# Mutating a minibinder against nucleoid-associated protein E3V55_01005

The surface this binder covered was a hydrophobic patch between a strand and a helix of the bacterial nucleoid-associated protein E3V55_01005, with acidic side chains along its helical edge. The 63-residue minibinder lay across it using two helices and their connecting loop.

Target sequence: MKFDIDNILQQAQKMQSQLEKVQKELEEVEVEGSAGGGMVTVKVNGKQELTAIKIEPEVLSEDVEMLEDLVLAAINQAISRSKQSAEEHMQKVTGGLMGNLPGGMKMPFPGS

Starting binder: SEEESLLTPEEDAELLRILIRIIRKLKKNGISDEIIKIAIRLIYRDLGGAQTEEFERFVERNV

Predicted starting complex, target first:
Amino acid sequence: MKFDIDNILQQAQKMQSQLEKVQKELEEVEVEGSAGGGMVTVKVNGKQELTAIKIEPEVLSEDVEMLEDLVLAAINQAISRSKQSAEEHMQKVTGGLMGNLPGGMKMPFPGS
Amino acid sequence: SEEESLLTPEEDAELLRILIRIIRKLKKNGISDEIIKIAIRLIYRDLGGAQTEEFERFVERNV
Repeated sequence: MKFDIDNILQQAQKMQSQLEKVQKELEEVEVEGSAGGGMVTVKVNGKQELTAIKIEPEVLSEDVEMLEDLVLAAINQAISRSKQSAEEHMQKVTGGLMGNLPGGMKMPFPGS
Repeated sequence: SEEESLLTPEEDAELLRILIRIIRKLKKNGISDEIIKIAIRLIYRDLGGAQTEEFERFVERNV
């Protein structure tokens, strides 16, 4: 009887390669958070790295505490959406890979 | 070598004072120092500030 261990190892190597590809793809994902109806927008990649902030000039004519709050809210929303996008991408990859693994093993998306 | 600022010296000084307030707000709300540094660099550039070594020293001093 030939061992299924070699087949399991080959499938694990395919999964690892797919996860590495997904990690690299997350750097290319871009999501956006906003506050104040778009007065402040923040872009973040799938690794929770901020890549852009845009502030509408009208905000600078308002109360500075408003600007502070809008920046905070937009950053928080952008980070939250980045985490959700990363989880969704990983779930798609692991869902496909789990169909190839013996015994229906699951691989949850790692936390930040 | 330095980029030209779109701000008058008075506007630049006012923007730096605003950035200090944003830094304090973000720190109080648990935003990491590394994110704060990136955020204020992006805000300063978006609002016409020049990304000089003097500005980078401001970032390191205040975050």

All structures here, and all gains and losses, were computed rather than measured. A script chose the mutations, making each mutant from the incumbent, the best design up to that point. Mutated residues always belong to the binder.

## R21K+I35W

Arg21, in helix 1, lay against target Val64 and formed a salt bridge with Glu68, while Ile35, in helix 2, rested on target Leu50. The R21K+I35W mutant was one to drop, predicted to bind far worse.

No reliable binding pose emerged. Lysine keeps the charge but has less reach, and tryptophan may have crowded Leu50; either could have been responsible.

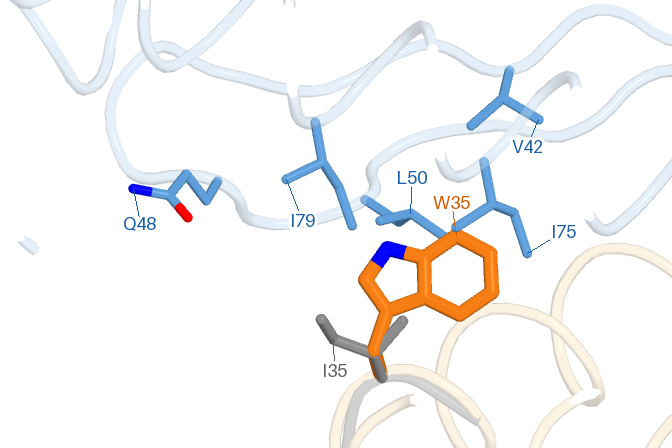
I35W overlaid on the incumbent's pose near target Leu50, Ile75 and Ile79, with the old side chain gray, the new one orange and target residues blue. These views use one predicted model apiece and draw its polar contacts as dashes; the text follows the consensus of the predictions, so the two can differ.

## L47F

Leu47, in helix 2, sat against target Ile55 and Leu60. Under L47F, predicted affinity fell steeply.

The binder could not be placed with confidence. Phenylalanine is also hydrophobic, so the likely problem was fitting a broad, rigid ring into space that suited leucine.

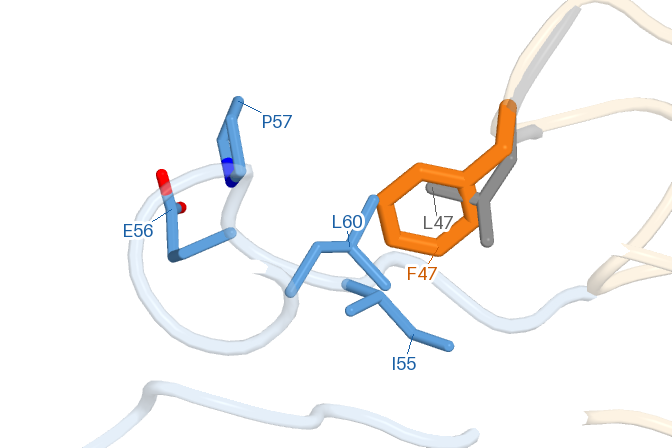
L47F overlaid on the incumbent's pose beside target Ile55, Pro57 and Leu60.

## I22F

Ile22, in helix 1, touched Leu67 and Val71 on the target helix. For the I22F mutant, the modeled interface was far weaker.

There was no dependable pose to inspect. Closely packed helices leave little spare room, and the larger ring may have held these two apart.

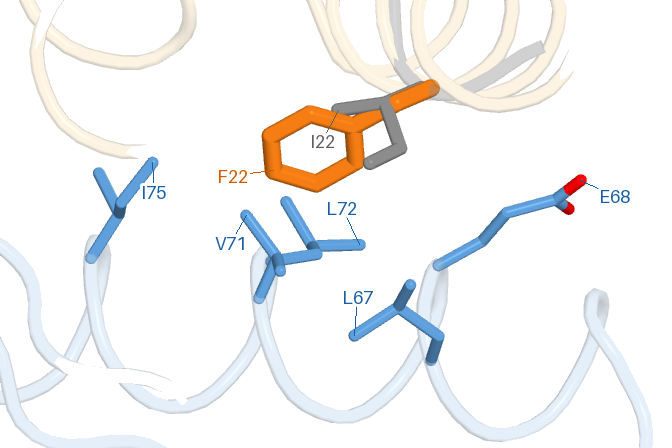
I22F on the incumbent's pose, with target Leu67, Glu68 and Val71.

## L26N

Leu26, a turn further along helix 1, covered target Leu72 and Ile75. When L26N was modeled, the complex was greatly destabilized.

No convincing arrangement was found. Asparagine would put a polar amide against side chains that offer no hydrogen bonds, probably a poor exchange for leucine's fit.

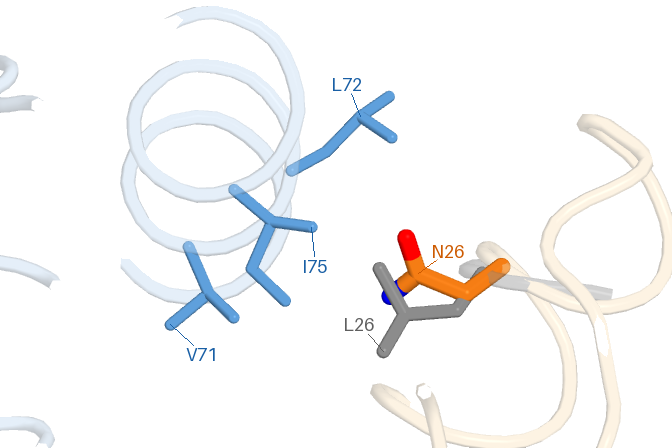
L26N on the incumbent's pose, facing target Val71, Leu72 and Ile75.

## I31S

Ile31, in the binder's loop, leaned on target Leu72. Set against the incumbent, the I31S mutant was inferior in predicted binding.

The binder adopted a different pose, with Ser31 touching target Gln16 and hydrogen bonding to Gln16 and Glu20. Losing isoleucine's fit against Leu72 may have loosened the original site, and the new hydrogen bonds apparently did not compensate.

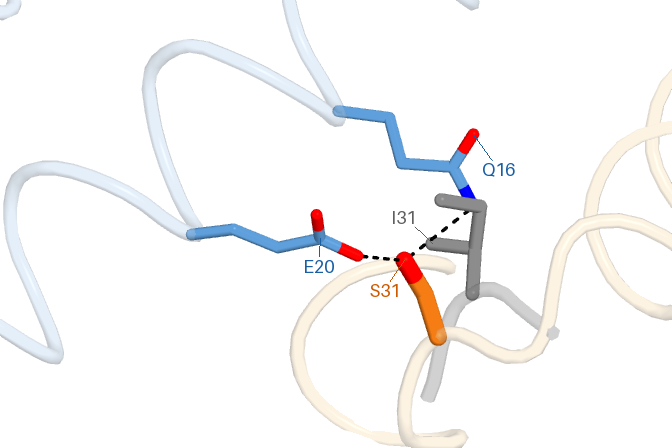
I31S near target Gln16 and Glu20, with the old binder overlaid on the new pose.

## I43V

Ile43, in helix 2, spanned Ile53 and Ile55 on the target strand and Val71 on the target helix. The I43V mutant was discarded, with much poorer computed binding.

Its placement was uncertain. Valine is only one carbon smaller, which suggests that isoleucine's full reach mattered where strand and helix met.

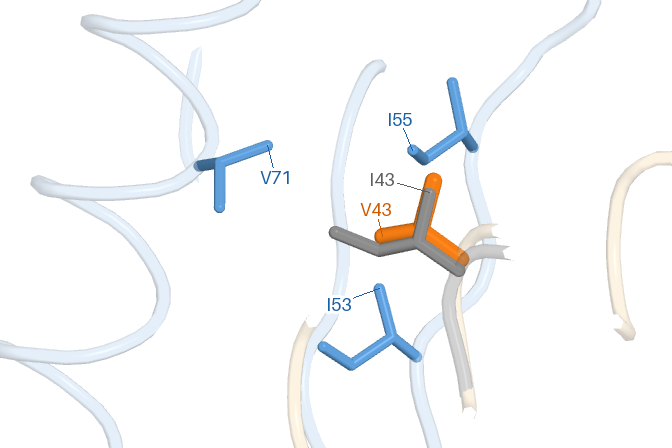
I43V on the incumbent's pose, among target Ile53, Ile55 and Val71.

## K25N+L47V

Lys25, in helix 1, lay along target Glu68 and formed a salt bridge with Asp69; Leu47 contacted target Ile55 and Leu60. Under K25N+L47V, expected affinity dropped sharply.

No trustworthy pose resulted. Asparagine gives up the positive charge and valine shortens a hydrophobic side chain. Both were plausible costs, but this mutant could not separate them.

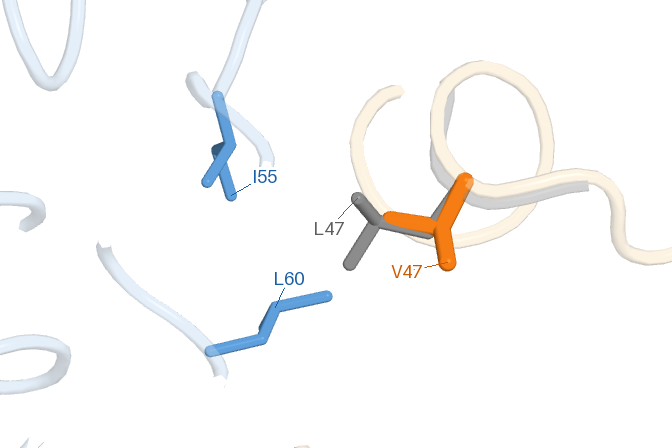
L47V on the incumbent's pose, next to target Ile55 and Leu60.

## L26I

Leu26, over target Leu72 and Ile75, was exchanged for its isomer. For the L26I mutant, the interface was predicted to hold far less well.

The model gave no clear binding mode. Isoleucine matches leucine's size but branches closer to the backbone. Taken with L26N, this suggested that the site depended on leucine's shape, and that hydrophobicity alone was insufficient.

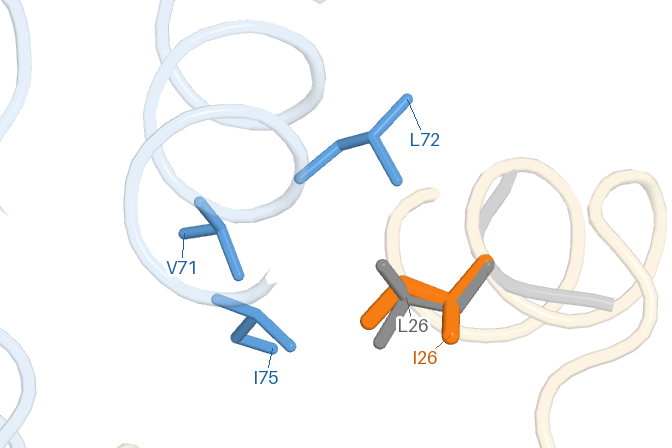
L26I on the incumbent's pose, beside target Val71, Leu72 and Ile75.

## R21L+A39V

Arg21 touched target Val64 and paired with Glu68, while Ala39, in helix 2, only grazed target Leu50, Ile53 and Ile75. Modeling R21L+A39V gave a much less stable complex.

The pose changed: Leu21 just brushed target Ile5, and Val39 settled on target Ala12 and Met15. The lost salt bridge, added bulk at position 39, or both may have disfavored the original site.

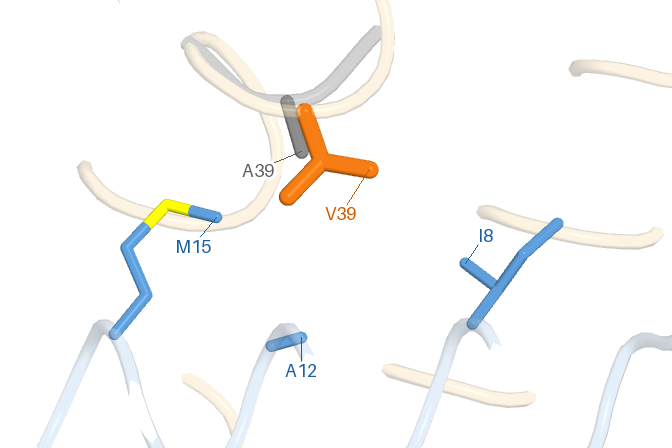
A39V near target Ile8, Ala12 and Met15, with the old binder overlaid on the new pose.

## K25S

Lys25, the neighbor of target Glu68 and salt bridge partner of Asp69, was now mutated alone. Compared with the incumbent, K25S was far inferior in computed binding.

No pose was well supported. Serine, like asparagine, is short and neutral, so this acidic edge probably favored a long, positively charged side chain.

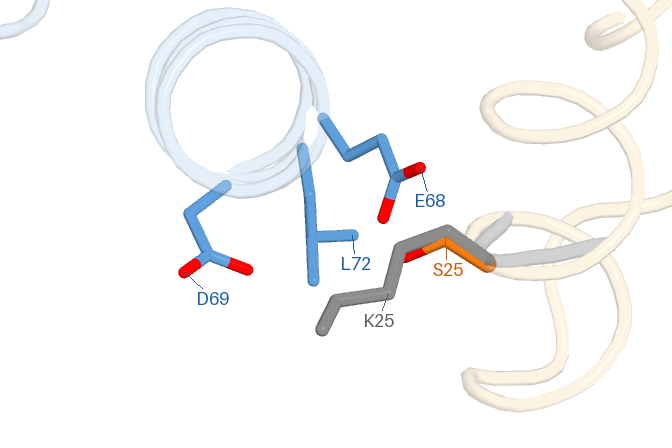
K25S on the incumbent's pose, with target Glu68, Asp69 and Leu72.

## L16R+K28R

Leu16 and Lys28, both in helix 1, made no consistent contact with the target. The L16R+K28R mutant was a keeper, predicted to bind better, and became the incumbent.

Neither arginine made a lasting contact either. Elsewhere, binder Lys25 gained packing against target Leu72, and binder Asp46 against target Ile53. The extra positive charge might have suited the acidic site, but the contacts did not directly explain the gain, and neither mutation could be credited alone.

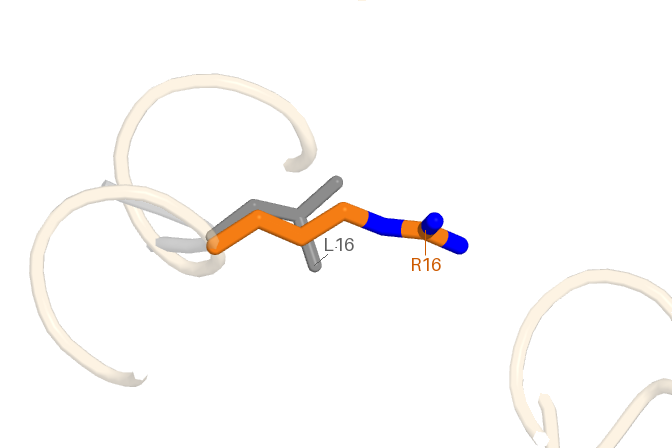
L16R, with no target residue close enough to be drawn.

## I31L

In the new incumbent, loop residue Ile31 still rested on target Leu72. Under I31L, modeled affinity moved a long way down.

The binder's position was left unresolved. Since both serine and leucine fared worse, the loop may have relied on isoleucine's branching to hold its shape or meet Leu72.

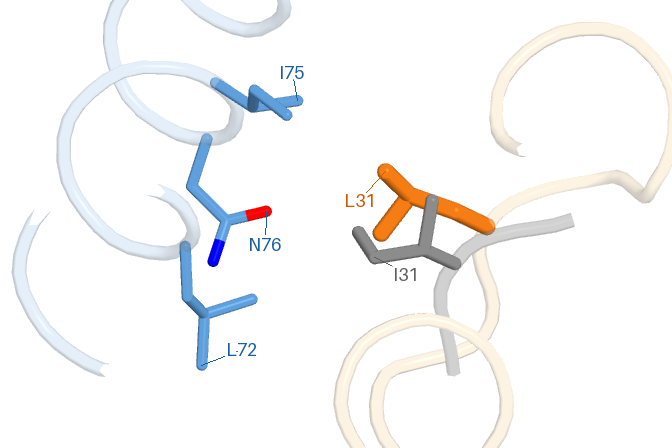
I31L with target Leu72, Ile75 and Asn76.

## I38Q

Ile38, in helix 2, lay against Leu50 in a target loop. For the I38Q mutant, the interface was predicted to bind better, and the mutation was carried forward with L16R+K28R.

Gln38 kept the packing on Leu50 and added a hydrogen bond to its backbone, while binder Ile35 gained contact with target Ile79. Glutamine probably suited this rim position because its methylenes could cover the leucine while its amide reached an available backbone group.

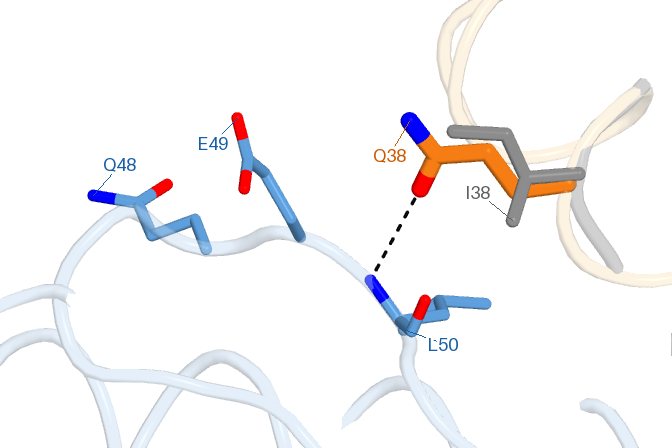
I38Q beside target Gln48, Glu49 and Leu50.

## A39R

Ala39 made only glancing contact with target Leu50, Ile53 and Ile75. When A39R was modeled, the complex was severely destabilized.

No credible pose remained. Alanine's light contact need not have meant free space: arginine would bring bulk and charge into a tight hydrophobic spot. Crowding would also fit the earlier mutant containing A39V.

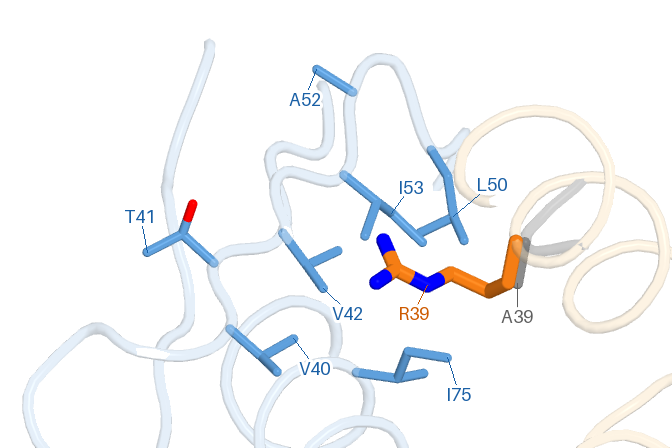
A39R on the incumbent's pose, among target Val42, Leu50, Ile53 and Ile75.

## L26D+L42M

Leu26 covered target Leu72 and Ile75, while Leu42, in helix 2, stretched across target Leu50, Thr51, Ala52 and Ile53. Against the incumbent, the predicted binding of L26D+L42M was greatly inferior.

The complex had no reliable geometry. Aspartate was the likelier culprit, given the cost of burying a charge and the earlier sensitivity of Leu26, but methionine's own effect remained unknown.

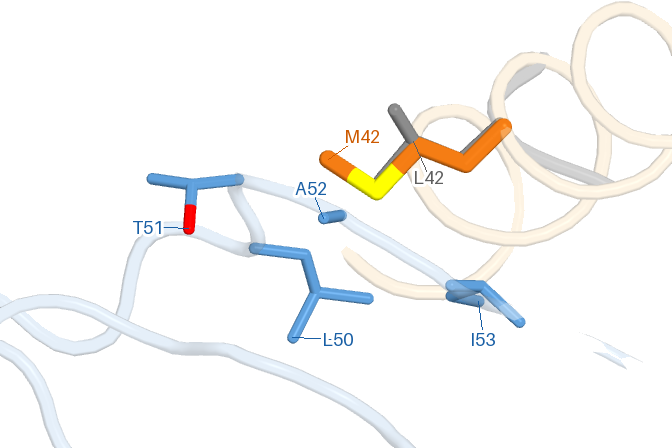
L42M on the incumbent's pose, along target Leu50, Thr51, Ala52 and Ile53.

## L42S+L47R

Leu42 covered the target from Leu50 to Ile53, and Leu47 met target Ile55 and Leu60. The L42S+L47R mutant was dropped, with far weaker binding expected.

The pose shifted, leaving Ser42 hydrogen bonded to the backbone of target Pro102 and Arg47 against target Phe3. Binder Ile22 lost target Leu67 and Glu68, and binder Ile35 lost target Leu50. Making both leucines polar probably removed too much of helix 2's hydrophobic face.

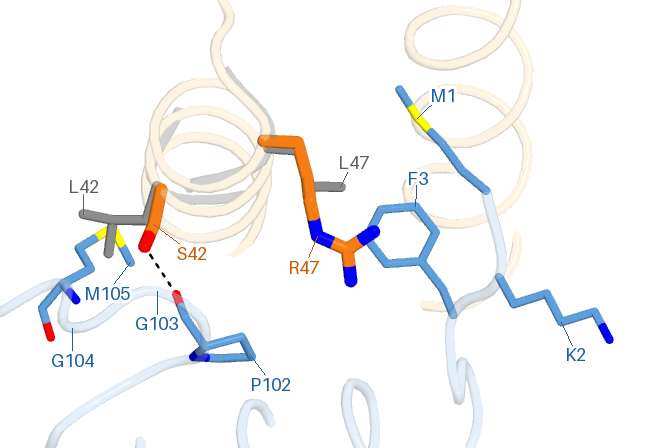
L42S+L47R near target Phe3 and Pro102, with the old binder overlaid on the new pose.

## The resulting design

The best design was L16R+K28R+I38Q, with a confidently modeled interface and far better predicted binding than the start.

Final binder: SEEESLLTPEEDAELRRILIRIIRKLKRNGISDEIIKQAIRLIYRDLGGAQTEEFERFVERNV

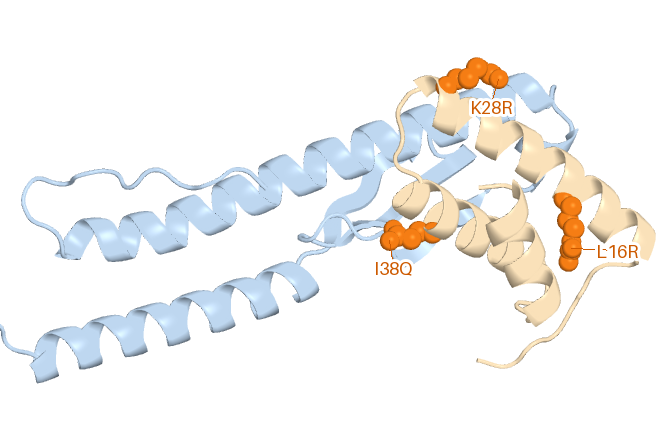
The whole final complex, with the target pale blue, the binder pale orange and the side chains changed by L16R+K28R+I38Q as orange spheres.

## What this target wants from a binder

The predictions favored a closely fitted aliphatic core. Against the target helix, that meant binder Ile22 on Leu67 and Val71, Leu26 on Leu72 and Ile75, and Ile31 on Leu72. Around the target strand, it meant binder Leu42 along Leu50 to Ile53, Ile43 on Ile53, Ile55 and Val71, and Leu47 on Ile55 and Leu60. Binder Ile35 covered target Leu50 and Ile79, and position 39 was best left small. The evidence for positions 21, 35 and 42 was less direct, since they changed only in double mutants.

At the rim, the models favored polar side chains with specific partners: binder Arg21 and Lys25 for target Glu68 and Asp69, and Gln38 for the backbone of target Leu50. Binder Asp46, never mutated, ended up salt bridged to target Lys54 and hydrogen bonded to the Ile55 backbone. Arginines at binder positions 16 and 28 were favored as a pair, for unclear reasons.

The predictions argued against aromatic rings at binder positions 22 and 47, polar or charged residues in the core, and removing the charge at 25. Even L26I, I31L and I43V carried large predicted penalties, so a substitution in this core should not be assumed safe because it looks conservative.